Mutating a nanobody against a DUF4440 domain-containing protein

The target, a DUF4440 domain-containing protein from Actinomycetes, had this sequence: MTGKDAMDLVDAERHLHAAQRCGDLDALDALLHPRVVGAGPDGALFTKADDLDTYRSGSLRILRLEEEAVTVRDEGKTGVTDLIATVEAIHDGTETVARLRYTRLWVHQDSRWRVIAATYAPR

The starting binder, a 115-residue nanobody, had this one: EVQLVESGGGLVQAGESLRLSCAASGSVRSGPTWGWYRQPPGKQREGVAAIIPILFPVYAESVKGRFAISKANAKNTVYLQMNSLRPEDTAVYYCKVRSGGEDYWGQGTQVTVSS

Predicted complex (target, then binder):
């Protein structure tokens, strides 16, 4: 199953990184499962709509997004990506820099990978 | 339709602390963005701190290390802990929540820091 599909999970993670860096709403929409659930370090949940709305509002701009220590585990119909990201962003004129660990669960449906769950925490 | 009520403002001396609270009533969808903003006398409203669903809290450079934003999910309440207050922190402080694609603002609470 793996390695013979049109797109592998490594490529999907790379596309997600580019979409996040550029604030590309169409790409983000394609890479996020409609029912994706994200959780922040305080345990609060957020949806796909919450994620996209953060970019759509124009309030958030990513200035720099650098990923390191990327680990990809492709299980065929599901997969996990785990990474450390350094994020520099502006939100409503407020600039911040953070180092975060992201862990994402992906599902492979309709010949493409979509994130179905994600968490992040400070590193 | 969300109503926000700020509290905790007041008059303090430089170096003291205050904690602002913002309680939301009505239907706040999961994963909102919470923010604190302030309007100093004679100036435009500016961002102070925010909790963004996909990122950790952000702070204006002028308040980093002195202010902390936090939330109590069960109470639908966000807080702004303000330590080491300075006269330039004097402002009306506003809470904002963005939920369901809409922005909701509180009426504001006055913070006055005397030297």
């Amino acid at each position: 199953m793996t390695g013979k599909d049109a797109m592998d999970l490594v490529d999907a993670e790379r596309h997600l990184h580019a979409a996040q860096r550029c604030g590309d709403l169409d790409a983000l929409d394609a890479l996020l499962h409609p029912r994706v659930v994200g959780a922040g370090p305080d345990g609060a949940l957020f949806t796909k709509a919450d994620d996209l709305d953060t970019y759509r509002s124009g309030s958030l701009r990513i200035l720099r997004l650098e990923e390191e220590a990327v680990t990809v585990r492709d299980e065929g119909k599901t997969g996990v990506t785990d990474l450390i990201a350094t994020v520099e962003a502006i939100h409503d004129g407020t600039e911040t820099v953070a180092r975060l660990r992201y862990t994402r669960l992906w599902v492979h449906q309709d010949s493409r990978w979509r994130v179905i769950a994600a968490t992040y925490a400070p590193r | 339709e969300v109503q926000l009520v700020e509290s905790g403002g007041g008059l303090v001396q430089a170096g003291e602390s205050l904690r602002l609270s913002c309680a939301a009533s009505g239907s706040v969808r999961s994963g909102p963005t919470w923010g604190w903003y302030r309007q100093p006398p004679g100036k435009q409203r500016e961002g102070v701190a925010a909790i963004i669903p996909i990122l950790f809290p952000v702070y204006a450079e002028s308040v980093k290390g002195r202010f902390a934003i936090s939330k109590a999910n069960a109470k639908n309440t966000v807080y702004l802990q303000m330590n080491s207050l300075r006269p330039e922190d004097t402002a009306v402080y506003y809470c904002k929540v963005r939920s369901g694609g809409e922005d909701y603002w509180g009426q504001g609470t006055q913070v006055t820091v005397s030297s």

Residues are numbered sequentially along each chain, not by an antibody scheme. The site combined aromatic and aliphatic target residues, including Phe46, Leu60, Leu100 and Tyr120, with acidic ones such as Asp50, Asp53 and Asp92. All structures were predicted, and all outcomes were computed from them rather than measured. Each candidate was made from, and compared with, the best design so far, called the parent.

The first candidate carried Leu55Tyr in CDR2. The leucine lay against target Leu60, and its backbone hydrogen-bonded to target Tyr120. The mutation was likely a setback. No reliable binding pose emerged, perhaps because a rigid ring with a polar tip fitted this hydrophobic spot poorly.

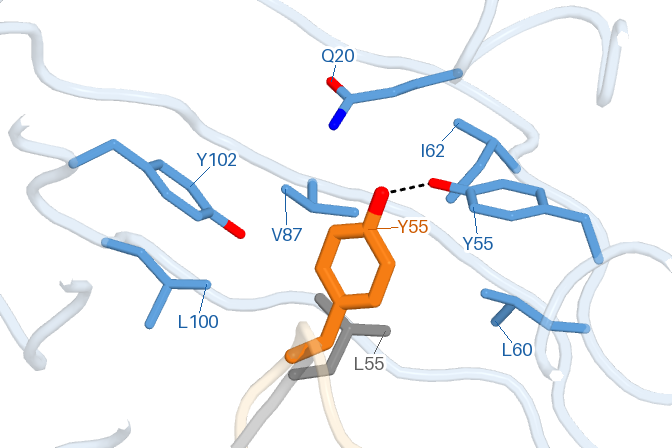
Leu55Tyr near target Leu60, Val87 and Leu100, with the old side chain gray, the new one orange and target residues blue. Only one of the repeated predictions is pictured each time, with dashes for its possible hydrogen bonds; some don't hold up in repeat predictions, and the text doesn't count them.

Phe56Lys replaced a CDR2 ring that rested on target Leu100. Relative to the parent, it made the predicted interaction much weaker. The binder could not be placed with confidence. A charged amine may have been costly to accommodate beside the leucine.

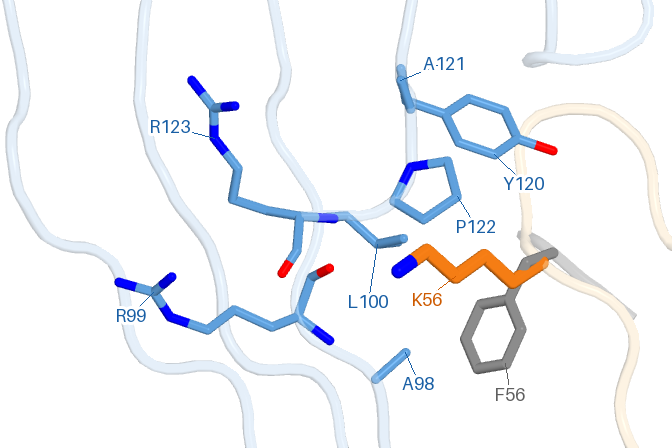
Phe56Lys, laid onto the parent's pose, near target Ala98, Leu100 and Pro122.

Ile52Leu, Tyr59Asn and Arg98Tyr came together. In CDR2, Ile52 packed against target His91, and Tyr59 grazed target Thr94 and Glu95. In CDR3, Arg98 formed a salt bridge with target Asp53 and touched Ser57. This binder was likely far looser than the parent. Its pose was uncertain, and the loss could not be assigned to any one mutation.

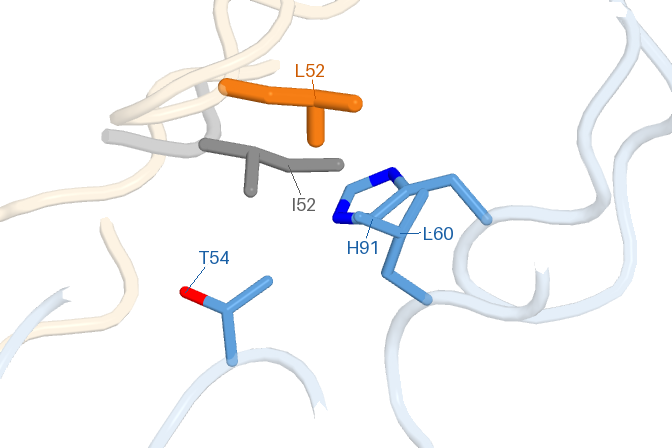
Ile52Leu near target Thr54, Leu60 and His91.

Pro53Asp altered a CDR2 residue that sat against target Phe46 and made a backbone hydrogen bond to target Tyr120. Carrying it, the binder formed a far weaker predicted interaction, with no dependable pose. Proline restricts the backbone and offers a compact nonpolar surface, and losing either could have hurt. The new carboxylate may also have been repelled by target Asp50 and Asp51.

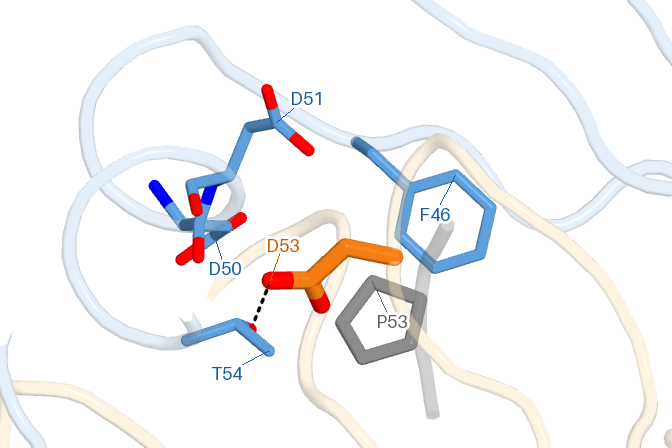
Pro53Asp near target Phe46, Asp50 and Asp51.

Ser99Ile changed a CDR3 residue with no consistent target contact. Predicted binding was enhanced, and this candidate became the parent. The isoleucine only brushed target Asp53, but other contacts shifted. Binder Arg98 exchanged its salt bridge and packing for hydrogen bonds to target Ser57 and the backbone of Arg56, while binder Ile54 gained a backbone hydrogen bond to target Tyr102. The benefit was probably indirect, with the branched side chain favoring a different loop conformation.

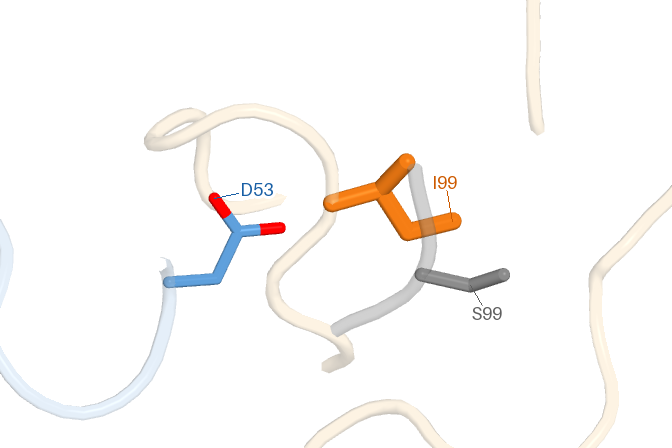
Ser99Ile near target Asp53.

Pro32Ser was paired with Leu55Pro. Pro32, in CDR1, scarcely reached target Asp50, whereas Leu55 packed against target Leu60 and Val87 and kept its backbone bond to Tyr120. The pair was likely a major setback, and no credible pose was found. Proline lacks both leucine's reach and a backbone NH, which made position 55 a plausible cause, though Pro32Ser was not tested separately.

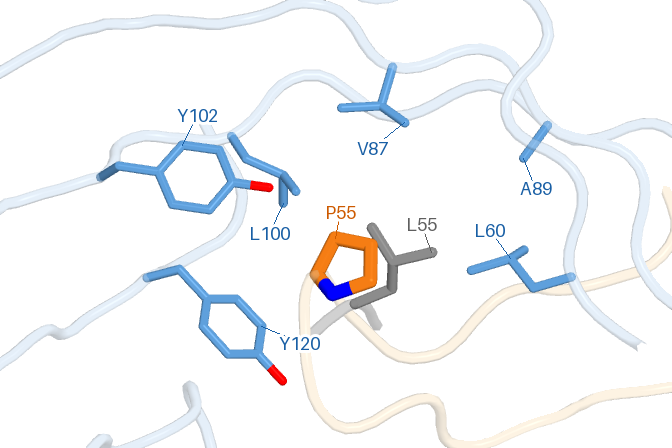
Leu55Pro near target Leu60, Val87 and Tyr120.

Gly31Arg replaced a CDR1 glycine in light contact with target Leu45, Phe46 and Asp50. It made the modelled interaction much weaker than the parent's. The pose was unresolved, but the loop probably ran too close to the target to admit a long side chain, even one opposite in charge to Asp50.

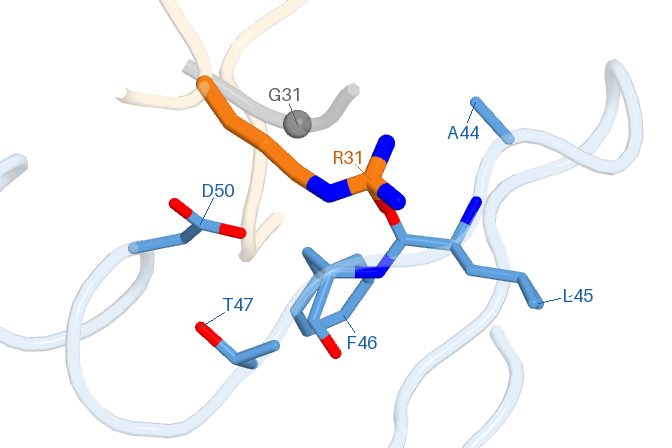
Gly31Arg near target Leu45, Phe46 and Asp50.

Gly101Leu changed a CDR3 glycine whose backbone hydrogen-bonded to target Asp53. The binder was likely on par with the parent, which was retained. The leucine packed against target Arg56 and Ser57, but binder Arg98 lost its bond to the Arg56 backbone, and binder Gly100 lost its bond to Asp53. New packing apparently just offset the lost hydrogen bonds.

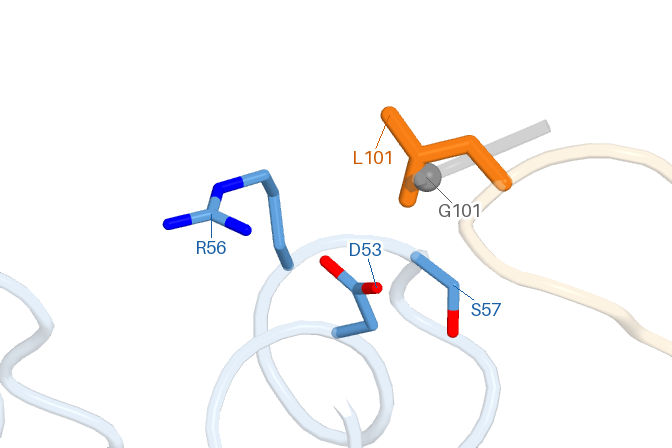
Gly101Leu near target Asp53, Arg56 and Ser57.

Ile99His and Gly100Arg altered neighbors at target Asp53, which the isoleucine brushed and the glycine bound through its backbone. With both, the binder formed a far weaker predicted interaction. Neither new residue held a steady contact. Binder Arg98 regained packing on target Ser57 but lost its bond to Arg56, and binder Phe56 and Val58 lost their packing on target Leu100 and Thr94, respectively. Removing the helpful isoleucine may have unsettled the loop, although the two mutations were not separated.

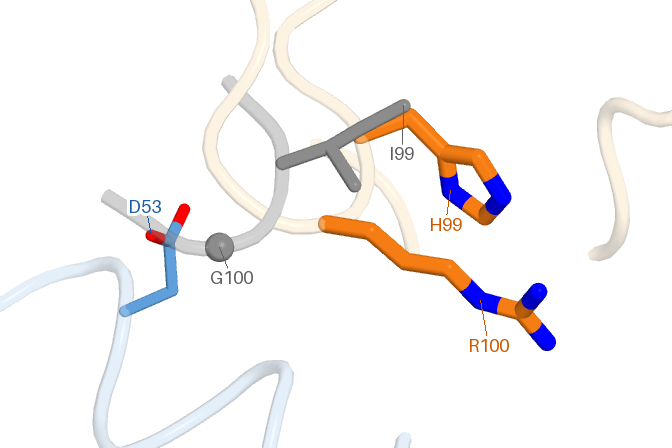
Ile99His and Gly100Arg near target Asp53.

Arg29His replaced a CDR1 arginine that packed against target Asp50 and formed salt bridges with Asp50 and Asp53. Predicted binding was preserved, and the parent stayed. The histidine kept the packing and hydrogen-bonded to Asp50. A polar partner seemed sufficient here, perhaps because exposed salt bridges contribute little in competition with water.

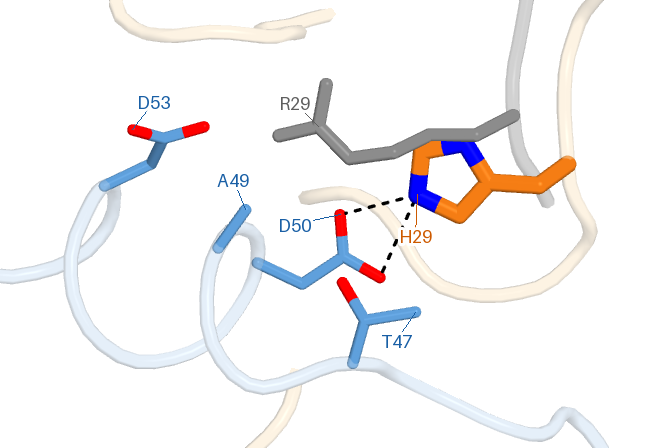
Arg29His near target Asp50 and Asp53.

Ile54Tyr was combined with Arg98Tyr. Ile54 packed against target Phe46, Asp51, Thr54, Tyr55 and Leu60, while Arg98 hydrogen-bonded to target Ser57 and the backbones of Asp53 and Arg56. The pair was likely an improvement, and it was carried forward. Binder Tyr54 kept the contacts with Phe46 and Asp51 and the backbone bond to Tyr102, but traded its other partners for packing on target Gly38, Tyr102, Ala118 and Tyr120. Binder Tyr98 lay against the helix at target Asp53, Arg56 and Ser57.

Elsewhere, binder Ile52 gained contact with target Leu60, while binder Pro53 and Gly101 lost their backbone bonds. The ring at position 54 plausibly filled an aromatic pocket, with the small Gly38 and Ala118 leaving it room, but neither mutation could be credited alone. The result also suggested that Arg98Tyr had not caused the earlier triple mutant's decline.

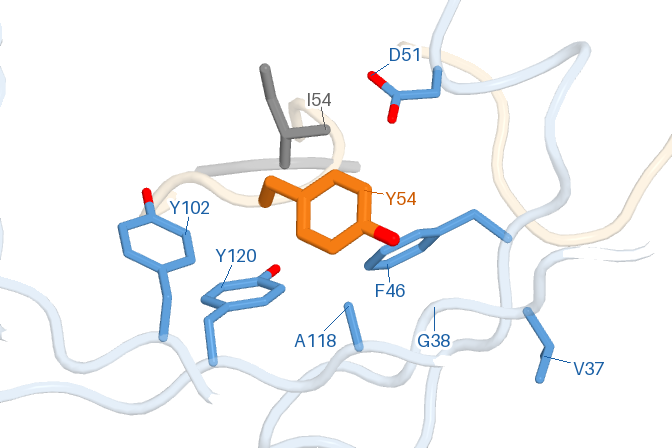
Ile54Tyr among target Gly38, Phe46, Tyr102, Ala118 and Tyr120.

Ser30Asn came with Ile52Val. Ser30, in CDR1, hydrogen-bonded to the backbone of target Leu45, and Ile52 packed against target Leu60 and His91. Together they made the predicted interaction far weaker than the parent's, leaving no trustworthy pose. Valine may have been too short to span both partners, or asparagine too long for the serine's bond.

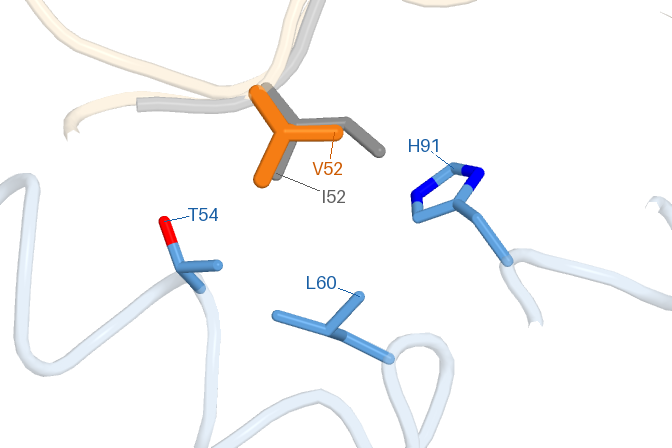
Ile52Val near target Thr54, Leu60 and His91.

Pro53Arg and Gly100Arg changed the proline on target Phe46 and the glycine bonded to target Asp53. This binder was likely much looser than the parent and could not be positioned reliably. The result with Pro53Asp cast suspicion on the loss of the proline, though this pair could not establish it.

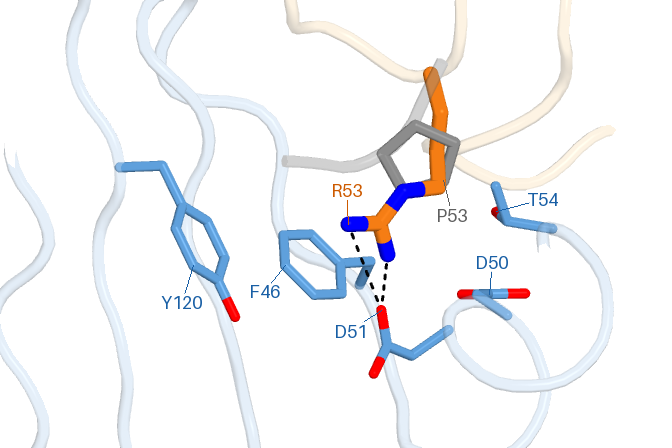
Pro53Arg near target Phe46, Asp50 and Asp51.

Pro53Phe, made alone, put an aromatic residue in place of the proline on target Phe46. Carrying it, the binder formed a much weaker modelled interaction, without a convincing pose. Hydrophobicity was evidently not enough, and the position probably needed proline's small size or backbone constraint.

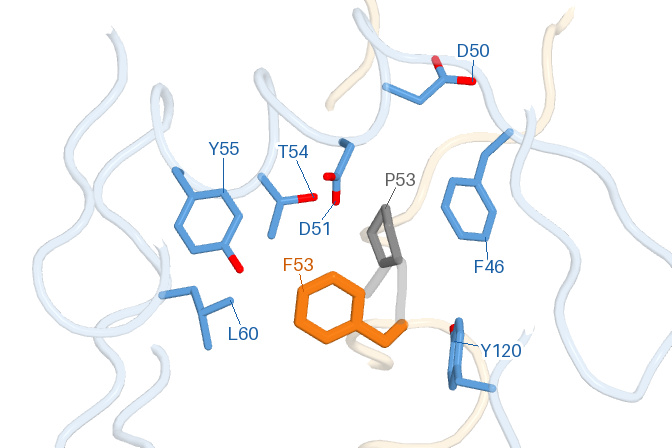
Pro53Phe near target Phe46, Thr54 and Tyr120.

Thr33Ser was paired with Pro53Arg. Thr33, in CDR1, only skimmed target Thr54 and His91, while Pro53 rested on target Phe46. Predicted binding was greatly diminished, and the pose was again uncertain. Since acidic, aromatic and basic replacements for the proline had all fared badly, it was the likelier explanation.

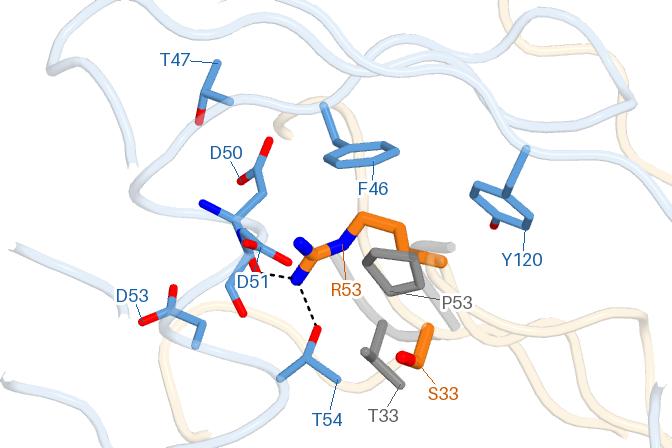
Pro53Arg and Thr33Ser near target Phe46, Asp50 and Thr54.

Arg29Ser, Phe56Gly and Gly100Arg came together. Arg29 packed against target Ala49 and Asp50 and formed salt bridges with Asp50 and Asp53. Phe56 lay on target Ala98, Leu100 and Pro122, and the Gly100 backbone bonded to target Asp53. The combination was likely an improvement and became the parent. Binder Ser29 hydrogen-bonded to Asp50, and binder Arg100 kept the backbone bond to Asp53. Binder Gly56 formed a backbone bond to target Tyr120 as binder Leu55 lost its own.

Glycine may have let CDR2 settle differently without introducing lysine's charge, but the contacts did not clearly explain the gain, and no mutation was isolated. Arginine at position 100, present in two poor candidates, was tolerated in this setting.

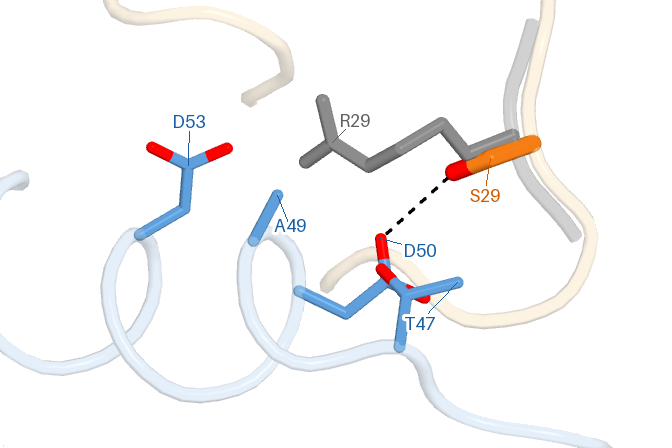
Arg29Ser near target Ala49, Asp50 and Asp53.

This was the best design overall. It carried Arg29Ser, Ile54Tyr, Phe56Gly, Arg98Tyr, Ser99Ile and Gly100Arg, had a confidently modelled interface, and was predicted to bind far better than the starting nanobody.

Its sequence was: EVQLVESGGGLVQAGESLRLSCAASGSVSSGPTWGWYRQPPGKQREGVAAIIPYLGPVYAESVKGRFAISKANAKNTVYLQMNSLRPEDTAVYYCKVYIRGEDYWGQGTQVTVSS

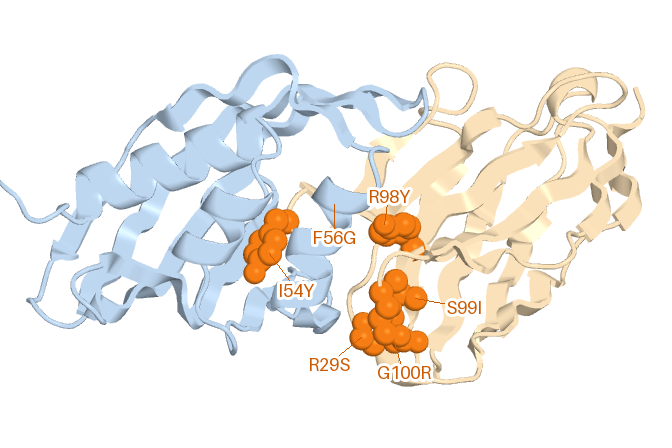
The final complex, with the target pale blue, the binder pale orange and side chains differing from the start as orange spheres.

The predictions favored an interface centered on the binder's CDR2: Ile52 against target Leu60 and His91, Pro53 on Phe46, a tyrosine at 54 among Phe46, Tyr102 and Tyr120, and Leu55 on Val87. Binder position 56 could be glycine, bonding to target Tyr120 through its backbone. In CDR1, they favored small residues at 30 and 31 beside the target's Leu45 backbone, and a hydrogen-bonding residue at 29 for Asp50. In CDR3, they favored isoleucine at 99 and, alongside Tyr54, a tyrosine at 98 against the target helix. Binder Tyr37 and Lys96 held target Asp92 in both the starting and final designs, but were never varied.

The predictions argued against replacing binder Pro53, or placing arginine at 31, tyrosine at 55 or lysine at 56. Less directly, they argued against changing Ile52 or putting proline at 55. Although the site was acidic, close fit and backbone hydrogen bonds appeared to count for more than added positive charge.